# Substitutions in a minibinder against a DUF1795 domain protein

The surface covered by this minibinder spanned helices, strands and loops of a DUF1795 domain-containing protein from Bacteroidota. It offered patches of aromatic and aliphatic side chains, interspersed with charged and polar groups.

Target sequence: MKKALLLLSSLLLILGSYSQTLSKSLPLLKTGWSRIYIKDVGSYDLPPTMEVQKGKYKEFNDNAKKIYGFDATQITAQQKGLNELEEKGFEKYARVMIKTDIGAVGDYEKLSFNICKFTKADILEMNNMFKQQIRQGFSGTGLRLTEWYPIKIEKVNGMSCIRISYKRQLNDNPFVLVNMYIFHNNDRMHTFTLSYRLSEANVWKSDFATILNSFRISNIR

Starting binder sequence: MKKKSIIQIFPDAFNSPKAQGWKAFMVTLNKLIKETEKLIKSGKYDREALLKIKELLLLSIYEVIFF

Folding the sequences together gives this model.
């Protein structure tokens, strides 16, 4: 009897784990969309109106990052046409960016699998800290933080994340809406940044919701 | 054990030593954009080509704005 109960308990644990895995299955890919795989992270889906940065435009940006010594994103996607410097590539602005910061084991909680360990006081502290850091980072660059939205804890495909949303303006240029989604993965922090020109929201807003909801972390650490 | 502070959980990417690099890049691109605008106003050069250069410089600034 005791051996059978132990076996049943083990089976229930396996079934519970298996059920959690099944709930994280990949969504169906929309017609005309592409699945973008991110080495050592996971994937997201990209609409046919966008492209992954490649070619001459990527080479210029990579050279600038090397010369000036700042970190590169793992993958950048942009409005279609910009890789080949086509006229349509200059008419709009949208970016989907993914960056991974690597730390030690335990530096980042498994926020993606833990909901709401942050209190209201913690969220207020996050708001003040990130808002100040972004304003300080913009100082002297011509960038201005023009609107700030309260930080939210959200779920994406069963993964808890921190959503940081704000508007920025570079000098006299059009306003940009930014949504940053931060995911903790043990020894790694994945930052998924979705931004577009605010005046173009009717072009991007619906597709960007689909991009976000397609994001998955398959390399669980 | 003590609870990690918010700053310990989320290292500052905007004001790190690497932030000096992308800020210097932005300052340079802003200067180049202003010089391109002067050339456009002068009327001495191909306006369409200069407008494309200006837009390319602007879009390149946005590549450094990430986390």

The 67-residue binder had three helices. The first lay against the target's Met126 and Phe130, the second against its Tyr68, Phe70 and Thr141, and the third against its Tyr57, Phe90 and Leu170. A hydrophobic tail reached the target's strands. All structures and binding outcomes here were predicted, with no measurements behind them. Each mutant was made from, and compared with, the best design so far, called the current lead.

## Lysine 4 to histidine, phenylalanine 25 to alanine, methionine 26 to tyrosine

This triple mutant was expected to be a weaker binder than the starting design and was set aside. In helix 2, Phe25 had rested against the target's Ala64, Tyr68 and Phe70, whereas alanine reached only Tyr68. Tyr26 traded target Leu143 for Leu170 and a hydrogen bond to the Gly142 backbone, His4 made no lasting contact, and the binder shifted. Lost aromatic packing was a plausible cause, although it was not isolated.

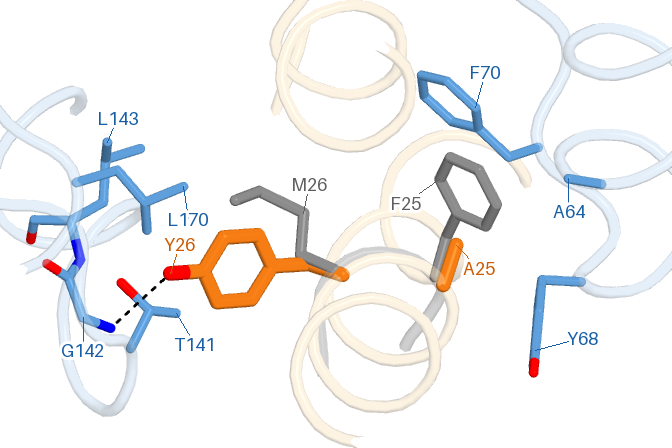
Methionine 26 to tyrosine and phenylalanine 25 to alanine near target Tyr68, Phe70 and Thr141, with old side chains gray, new ones orange and target residues blue. In every panel, a dashed line is a polar contact in that particular model; only those that persist from model to model count as bonds in the text.

## Glutamate 55 to arginine

Arginine at this helix 3 position was expected to enhance affinity greatly, and the mutant became the current lead. Glutamate had simply leaned on the target's Phe90. Arginine kept that contact and added a salt bridge to target Glu87, suggesting that a long, positive side chain suited an aromatic ring with an acidic neighbor.

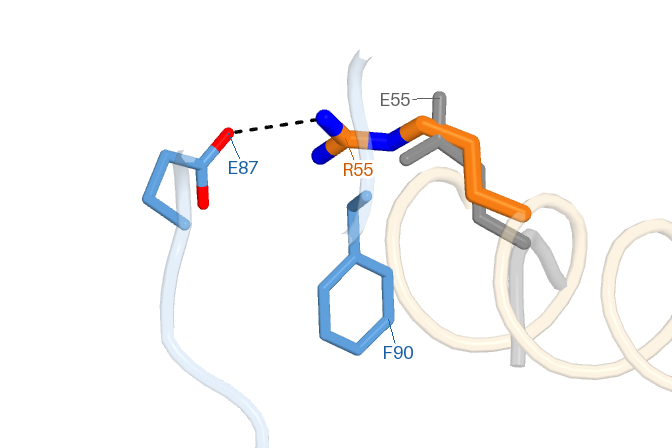
Glutamate 55 to arginine beside target Glu87 and Phe90.

## Aspartate 12 to glutamine, lysine 18 to glutamine

The two glutamines left predicted affinity about the same and were not kept. In helix 1, Asp12 had only grazed the target's Gln133, so there was little to lose. In helix 2, Gln18 replaced a salt bridge to target Asp71 with a hydrogen bond while staying against Phe70, apparently an adequate exchange.

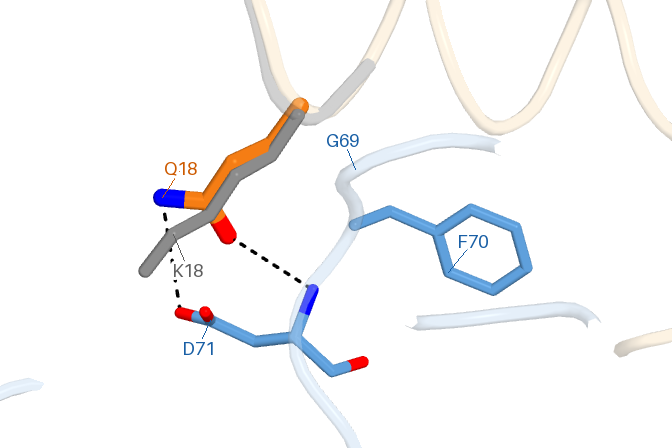
Lysine 18 to glutamine beside target Phe70 and Asp71.

## Leucine 58 to glutamate

This helix 3 mutant was expected to bind about as well as the current lead, which stayed in place. Leucine had touched the target's Asn173. Glutamate hydrogen-bonded to that residue and lay against target Leu170, so the site seemed to accommodate either nonpolar or polar chemistry.

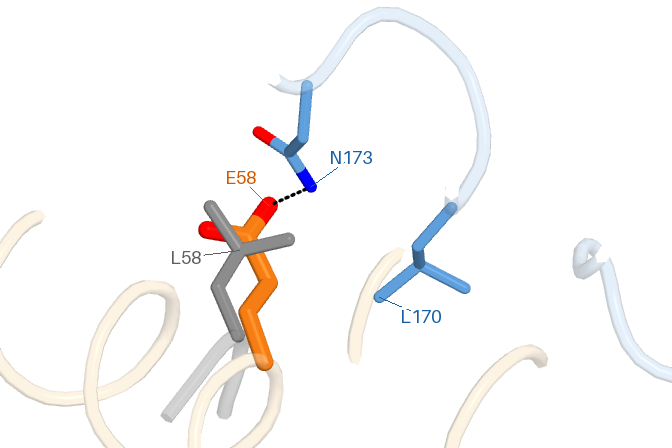
Leucine 58 to glutamate with target Leu170 and Asn173.

## Isoleucine 7 to leucine, lysine 18 to arginine, lysine 23 to glutamate

Together, these substitutions were expected to reduce affinity sharply and were dropped. Leu7 kept the target's Met129 but lost Glu125, and Arg18 preserved the salt bridge to target Asp71. In helix 2, Lys23 had donated hydrogen bonds to the target backbone at Gln136 and Ser139. Glutamate, unable to do so, found no stable partner, and the binder moved. That loss may have mattered most, though it was not examined alone.

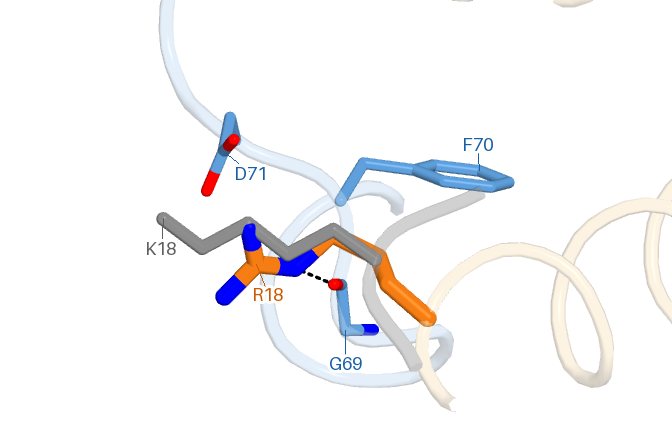
Lysine 18 to arginine beside target Phe70 and Asp71.

## Phenylalanine 25 to methionine, lysine 52 to phenylalanine

A much weaker binder was expected from this pair, and the current lead stood. Met25 reached the same target residues as phenylalanine (Ala64, Tyr68 and Phe70), but with a flexible chain in place of a flat ring. In helix 3, Lys52 had lain against target Phe90, whereas phenylalanine only brushed target Tyr57. The binder shifted, and either substitution could have been responsible.

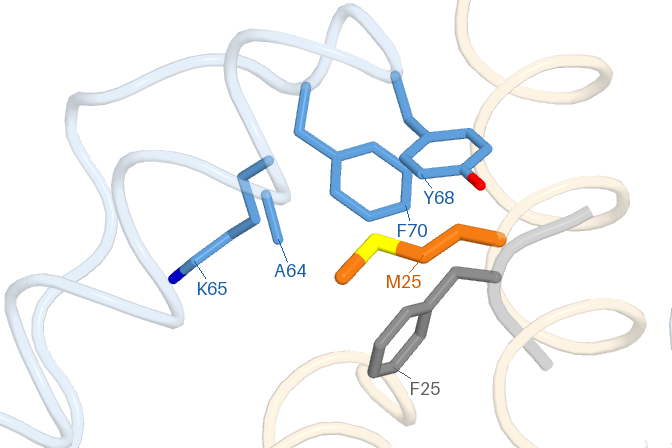
Phenylalanine 25 to methionine among target Ala64, Tyr68 and Phe70.

## Valine 27 to methionine, arginine 55 to glutamine, leucine 58 to valine

This combination was expected to reduce affinity and was not retained. Met27, in helix 2, stayed on the target's Thr141, and Val58 added contact with target Leu170 as the binder repositioned. Gln55 still touched target Phe90 but could not form the salt bridge to Glu87. Given the earlier effect of arginine alone, the missing charge was the likeliest explanation.

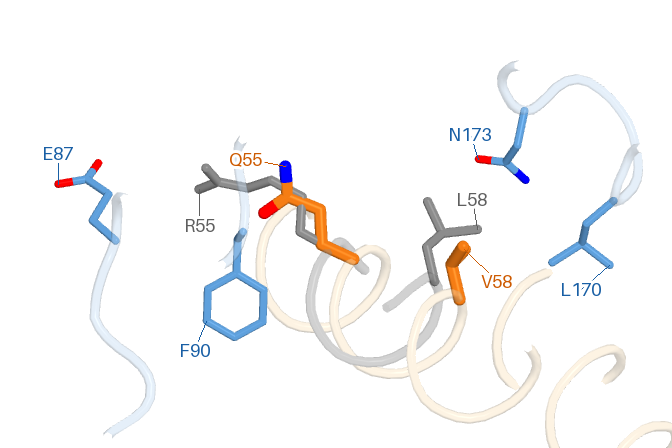
Leucine 58 to valine and arginine 55 to glutamine near target Glu87, Phe90, Leu170 and Asn173.

## Isoleucine 6 to lysine, isoleucine 61 to glutamine

With both isoleucines replaced, the mutant was expected to be a weaker binder and was set aside. In helix 1, Lys6 gained salt bridges to the target's Asp122 and Glu125 but lost its Met126. In helix 3, Gln61 put a polar amide against target Leu170, and the binder shifted. The new ion pairs perhaps failed to repay the loss of hydrophobic character.

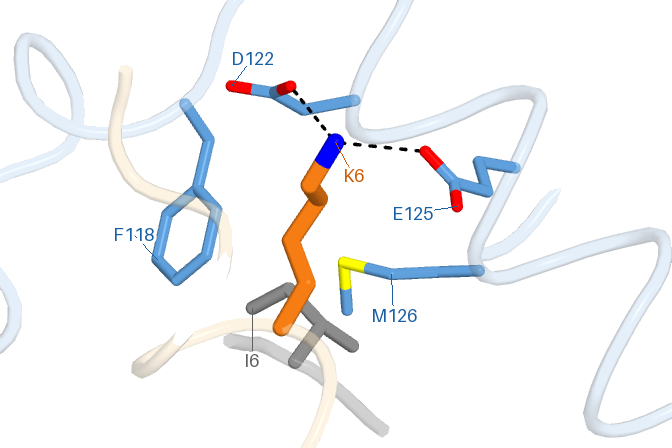
Isoleucine 6 to lysine near target Phe118, Asp122, Glu125 and Met126.

## Phenylalanine 66 to leucine

Leucine at this tail position was expected to reduce affinity, so the current lead kept phenylalanine. The ring had nestled among the target's Phe130, Ile134 and Met180, while the backbone hydrogen-bonded to target Lys99. Leucine merely touched Lys99, which suggested that leaving the hydrophobic patch was costly.

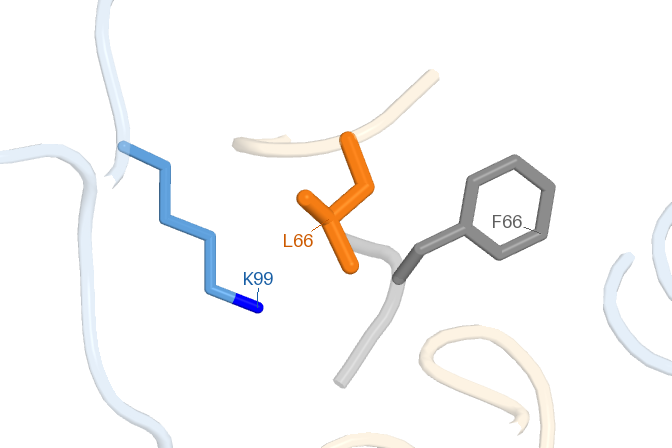
Phenylalanine 66 to leucine near target Lys99, with the old binder superimposed on the new pose.

## Proline 11 to glutamine, leucine 58 to glutamate, phenylalanine 66 to leucine

This mutant was expected to be a stronger binder, and all three substitutions entered the current lead. The binder settled differently, with Leu66 now against the target's Ile134 and Phe138. Glu58 touched target Phe90 and Leu170 and hydrogen-bonded to Asn173, while Gln11, like the proline, hardly met the target.

Alone, Glu58 had been neutral and Leu66 unfavorable. Removing proline may have relaxed helix 1 and allowed a placement that suited them, but Gln11 was never examined separately.

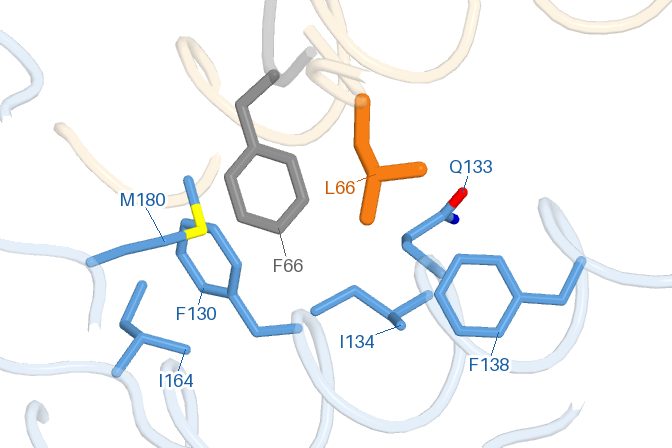
Phenylalanine 66 to leucine among target Phe130, Ile134, Phe138 and Met180.

## Valine 27 to isoleucine

No appreciable change in affinity was expected from isoleucine, and valine stayed. Both side chains only skimmed the target loop around Gly140 and Thr141, so the extra carbon probably had little surface to bury.

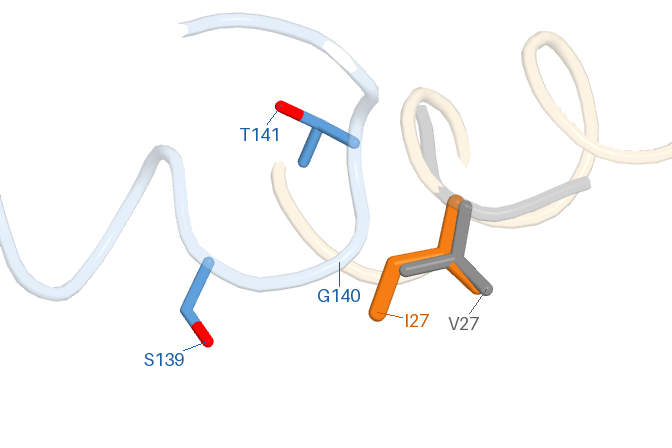
Valine 27 to isoleucine beside target Ser139, Gly140 and Thr141.

## Tyrosine 62 to leucine

Predicted affinity held roughly steady with this helix 3 substitution, which was not adopted. Leucine gave up tyrosine's contact with the target's Phe90 and its hydrogen bond to target Arg197. It retained packing against target Tyr93 and Leu170 and a backbone hydrogen bond to Arg168, and added another to Tyr93. These interactions apparently sufficed.

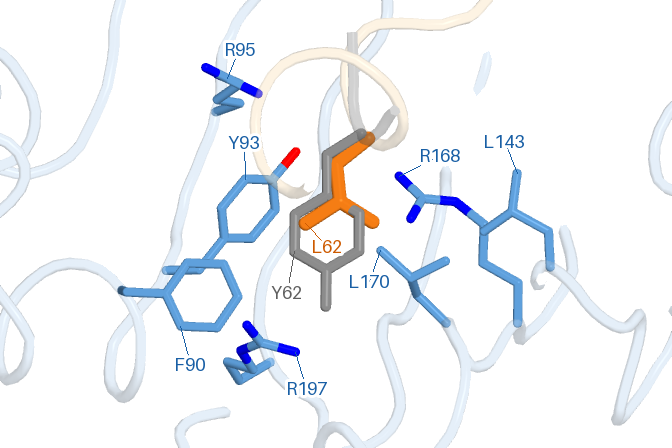
Tyrosine 62 to leucine among target Phe90, Tyr93, Arg168, Leu170 and Arg197.

## Phenylalanine 14 to proline, arginine 55 to glutamate

The double mutant was expected to be a far weaker binder and was discarded. In helix 1, Phe14 had covered the target's Met129, Phe130 and Gln133, but proline, a poor helix former, reached only Gln133. Arg55 had hydrogen-bonded to the backbone of target Leu85 and lain along Glu86 and Glu87. Glutamate, presumably repelled by those acids, kept only target Phe90. The binder shifted, and both substitutions probably contributed.

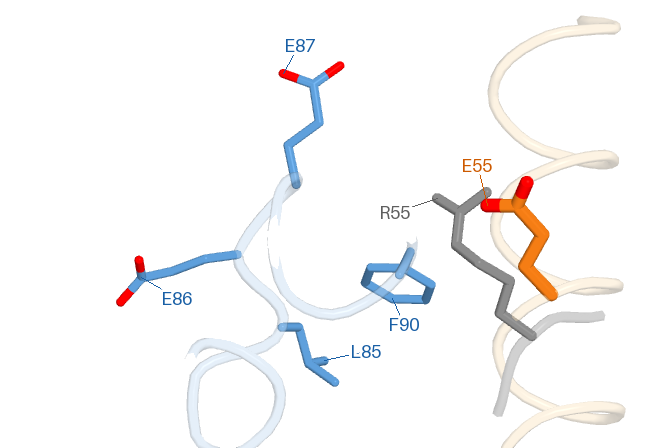
Arginine 55 to glutamate near target Leu85, Glu86, Glu87 and Phe90.

## Phenylalanine 14 to valine

On its own, valine was expected to reduce affinity severely, and it was not kept. Like proline, it touched the target's Gln133 but lost Met129 and Phe130. Being hydrophobic was evidently not enough, and the position seemed to need the reach and breadth of the ring.

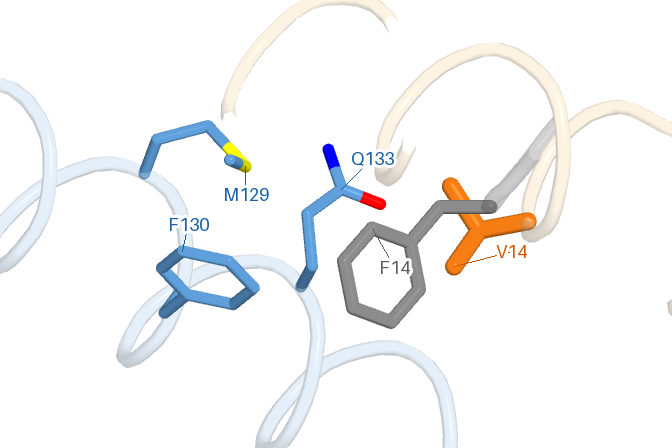
Phenylalanine 14 to valine beside target Met129, Phe130 and Gln133.

## Tryptophan 22 to alanine, glutamate 48 to lysine

These substitutions were expected to enhance affinity, and both passed into the current lead. In helix 2, alanine touched the target's Phe70 as tryptophan had, while neither residue at position 48, in helix 3, held a persistent contact. Elsewhere, Glu63 gained target Thr76 and Phe67 gained target Ile182, but other contacts disappeared. The contacts did not clearly explain the gain.

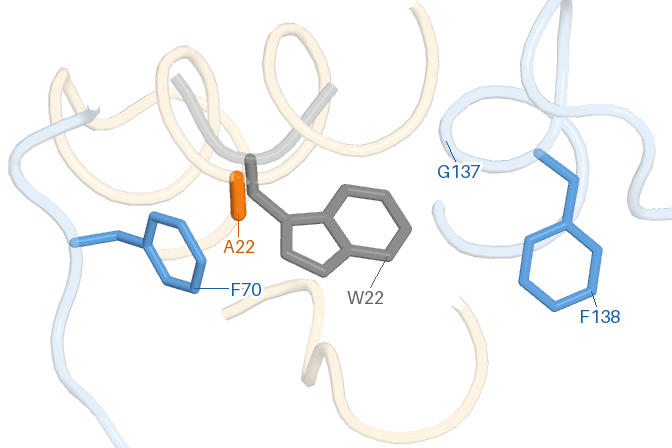
Tryptophan 22 to alanine near target Phe70, Gly137 and Phe138.

## Phenylalanine 14 to leucine, phenylalanine 67 to glutamate

Replacing both rings was expected to give a weaker binder, leaving the current lead unchanged. Leu14 had no lasting hold on the target. At the tail's end, Phe67 had sat against the target's Met180, Ile182 and Met189. Glutamate left that patch for a salt bridge to target Lys99, close to the like-charged Asp101. Either loss of packing could have accounted for the result.

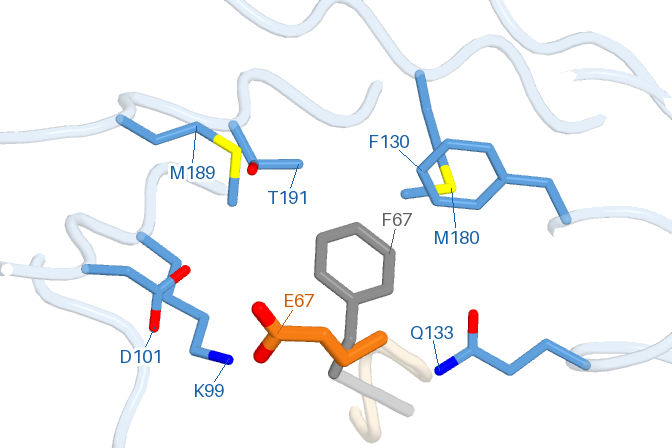
Phenylalanine 67 to glutamate near target Lys99, Asp101, Met180 and Met189.

## Phenylalanine 67 to tyrosine

Tyrosine was expected to leave affinity essentially unchanged and was not carried forward. Its ring stayed on the target's Met180 and Met189, lost Ile182, and presented a hydroxyl that hydrogen-bonded to target Thr191. The trade appeared to be even.

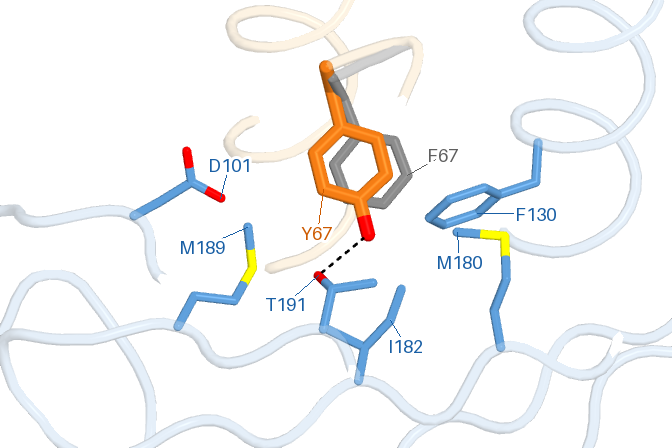
Phenylalanine 67 to tyrosine among target Met180, Ile182, Met189 and Thr191.

## Isoleucine 6 to leucine

The leucine mutant was expected to bind much like the current lead and did not replace it. Both isomers lay against the target's Phe118 and Met126, with leucine exchanging target His184 for Ile162. This patch seemed indifferent to where the side chain branched.

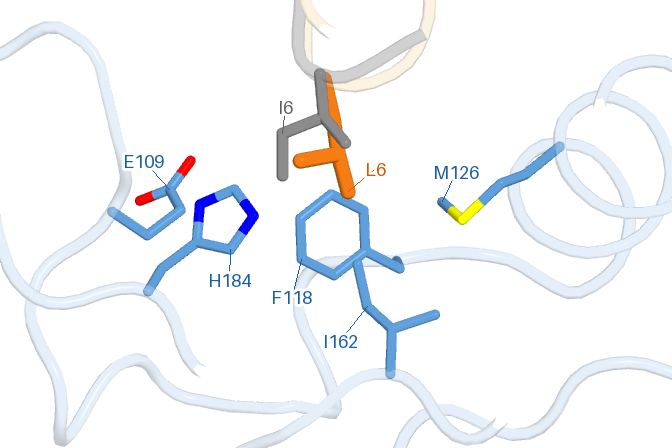
Isoleucine 6 to leucine among target Phe118, Met126, Ile162 and His184.

## The final design and what the predictions favored

The best design overall was the mutant that introduced tryptophan 22 to alanine and glutamate 48 to lysine. It also carried glutamate 55 to arginine, proline 11 to glutamine, leucine 58 to glutamate and phenylalanine 66 to leucine. It was expected to be a far stronger binder than the start, and its interface was modelled with confidence.

Final binder sequence: MKKKSIIQIFQDAFNSPKAQGAKAFMVTLNKLIKETEKLIKSGKYDRKALLKIKRLLELSIYEVILF

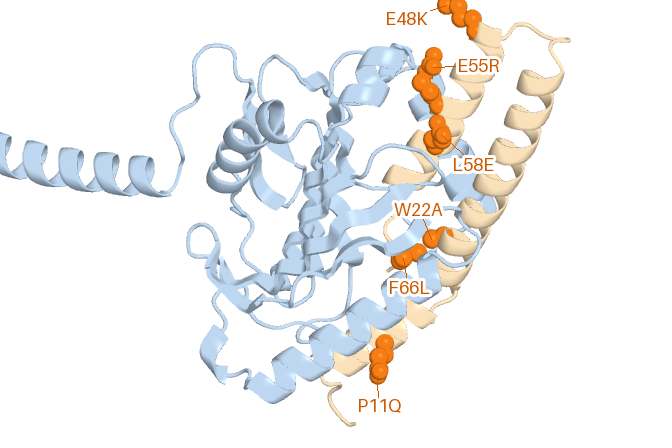
The final complex, with the target pale blue, the binder pale orange and side chains that differ from the start as orange spheres.

The predictions most clearly favored arginine at binder position 55, beside the target's Glu87 and Phe90, and phenylalanine at 14, over its Met129 and Phe130. Less directly, combined substitutions supported aromatic rings at 25, against target Tyr68 and Phe70, and at 67, against target Met180 and Met189. They likewise pointed to lysine at 23, bonding to the target backbone, and aliphatic side chains at 6 and 61.

Binder positions 12, 18, 27, 58 and 62 each tolerated some change, and position 22 did not need a large ring. Leucine at 66 was favored only in the company of Gln11 and Glu58. The models argued against shrinking Phe14, removing or reversing the positive charge at 55, and trading hydrophobic packing for new salt bridges.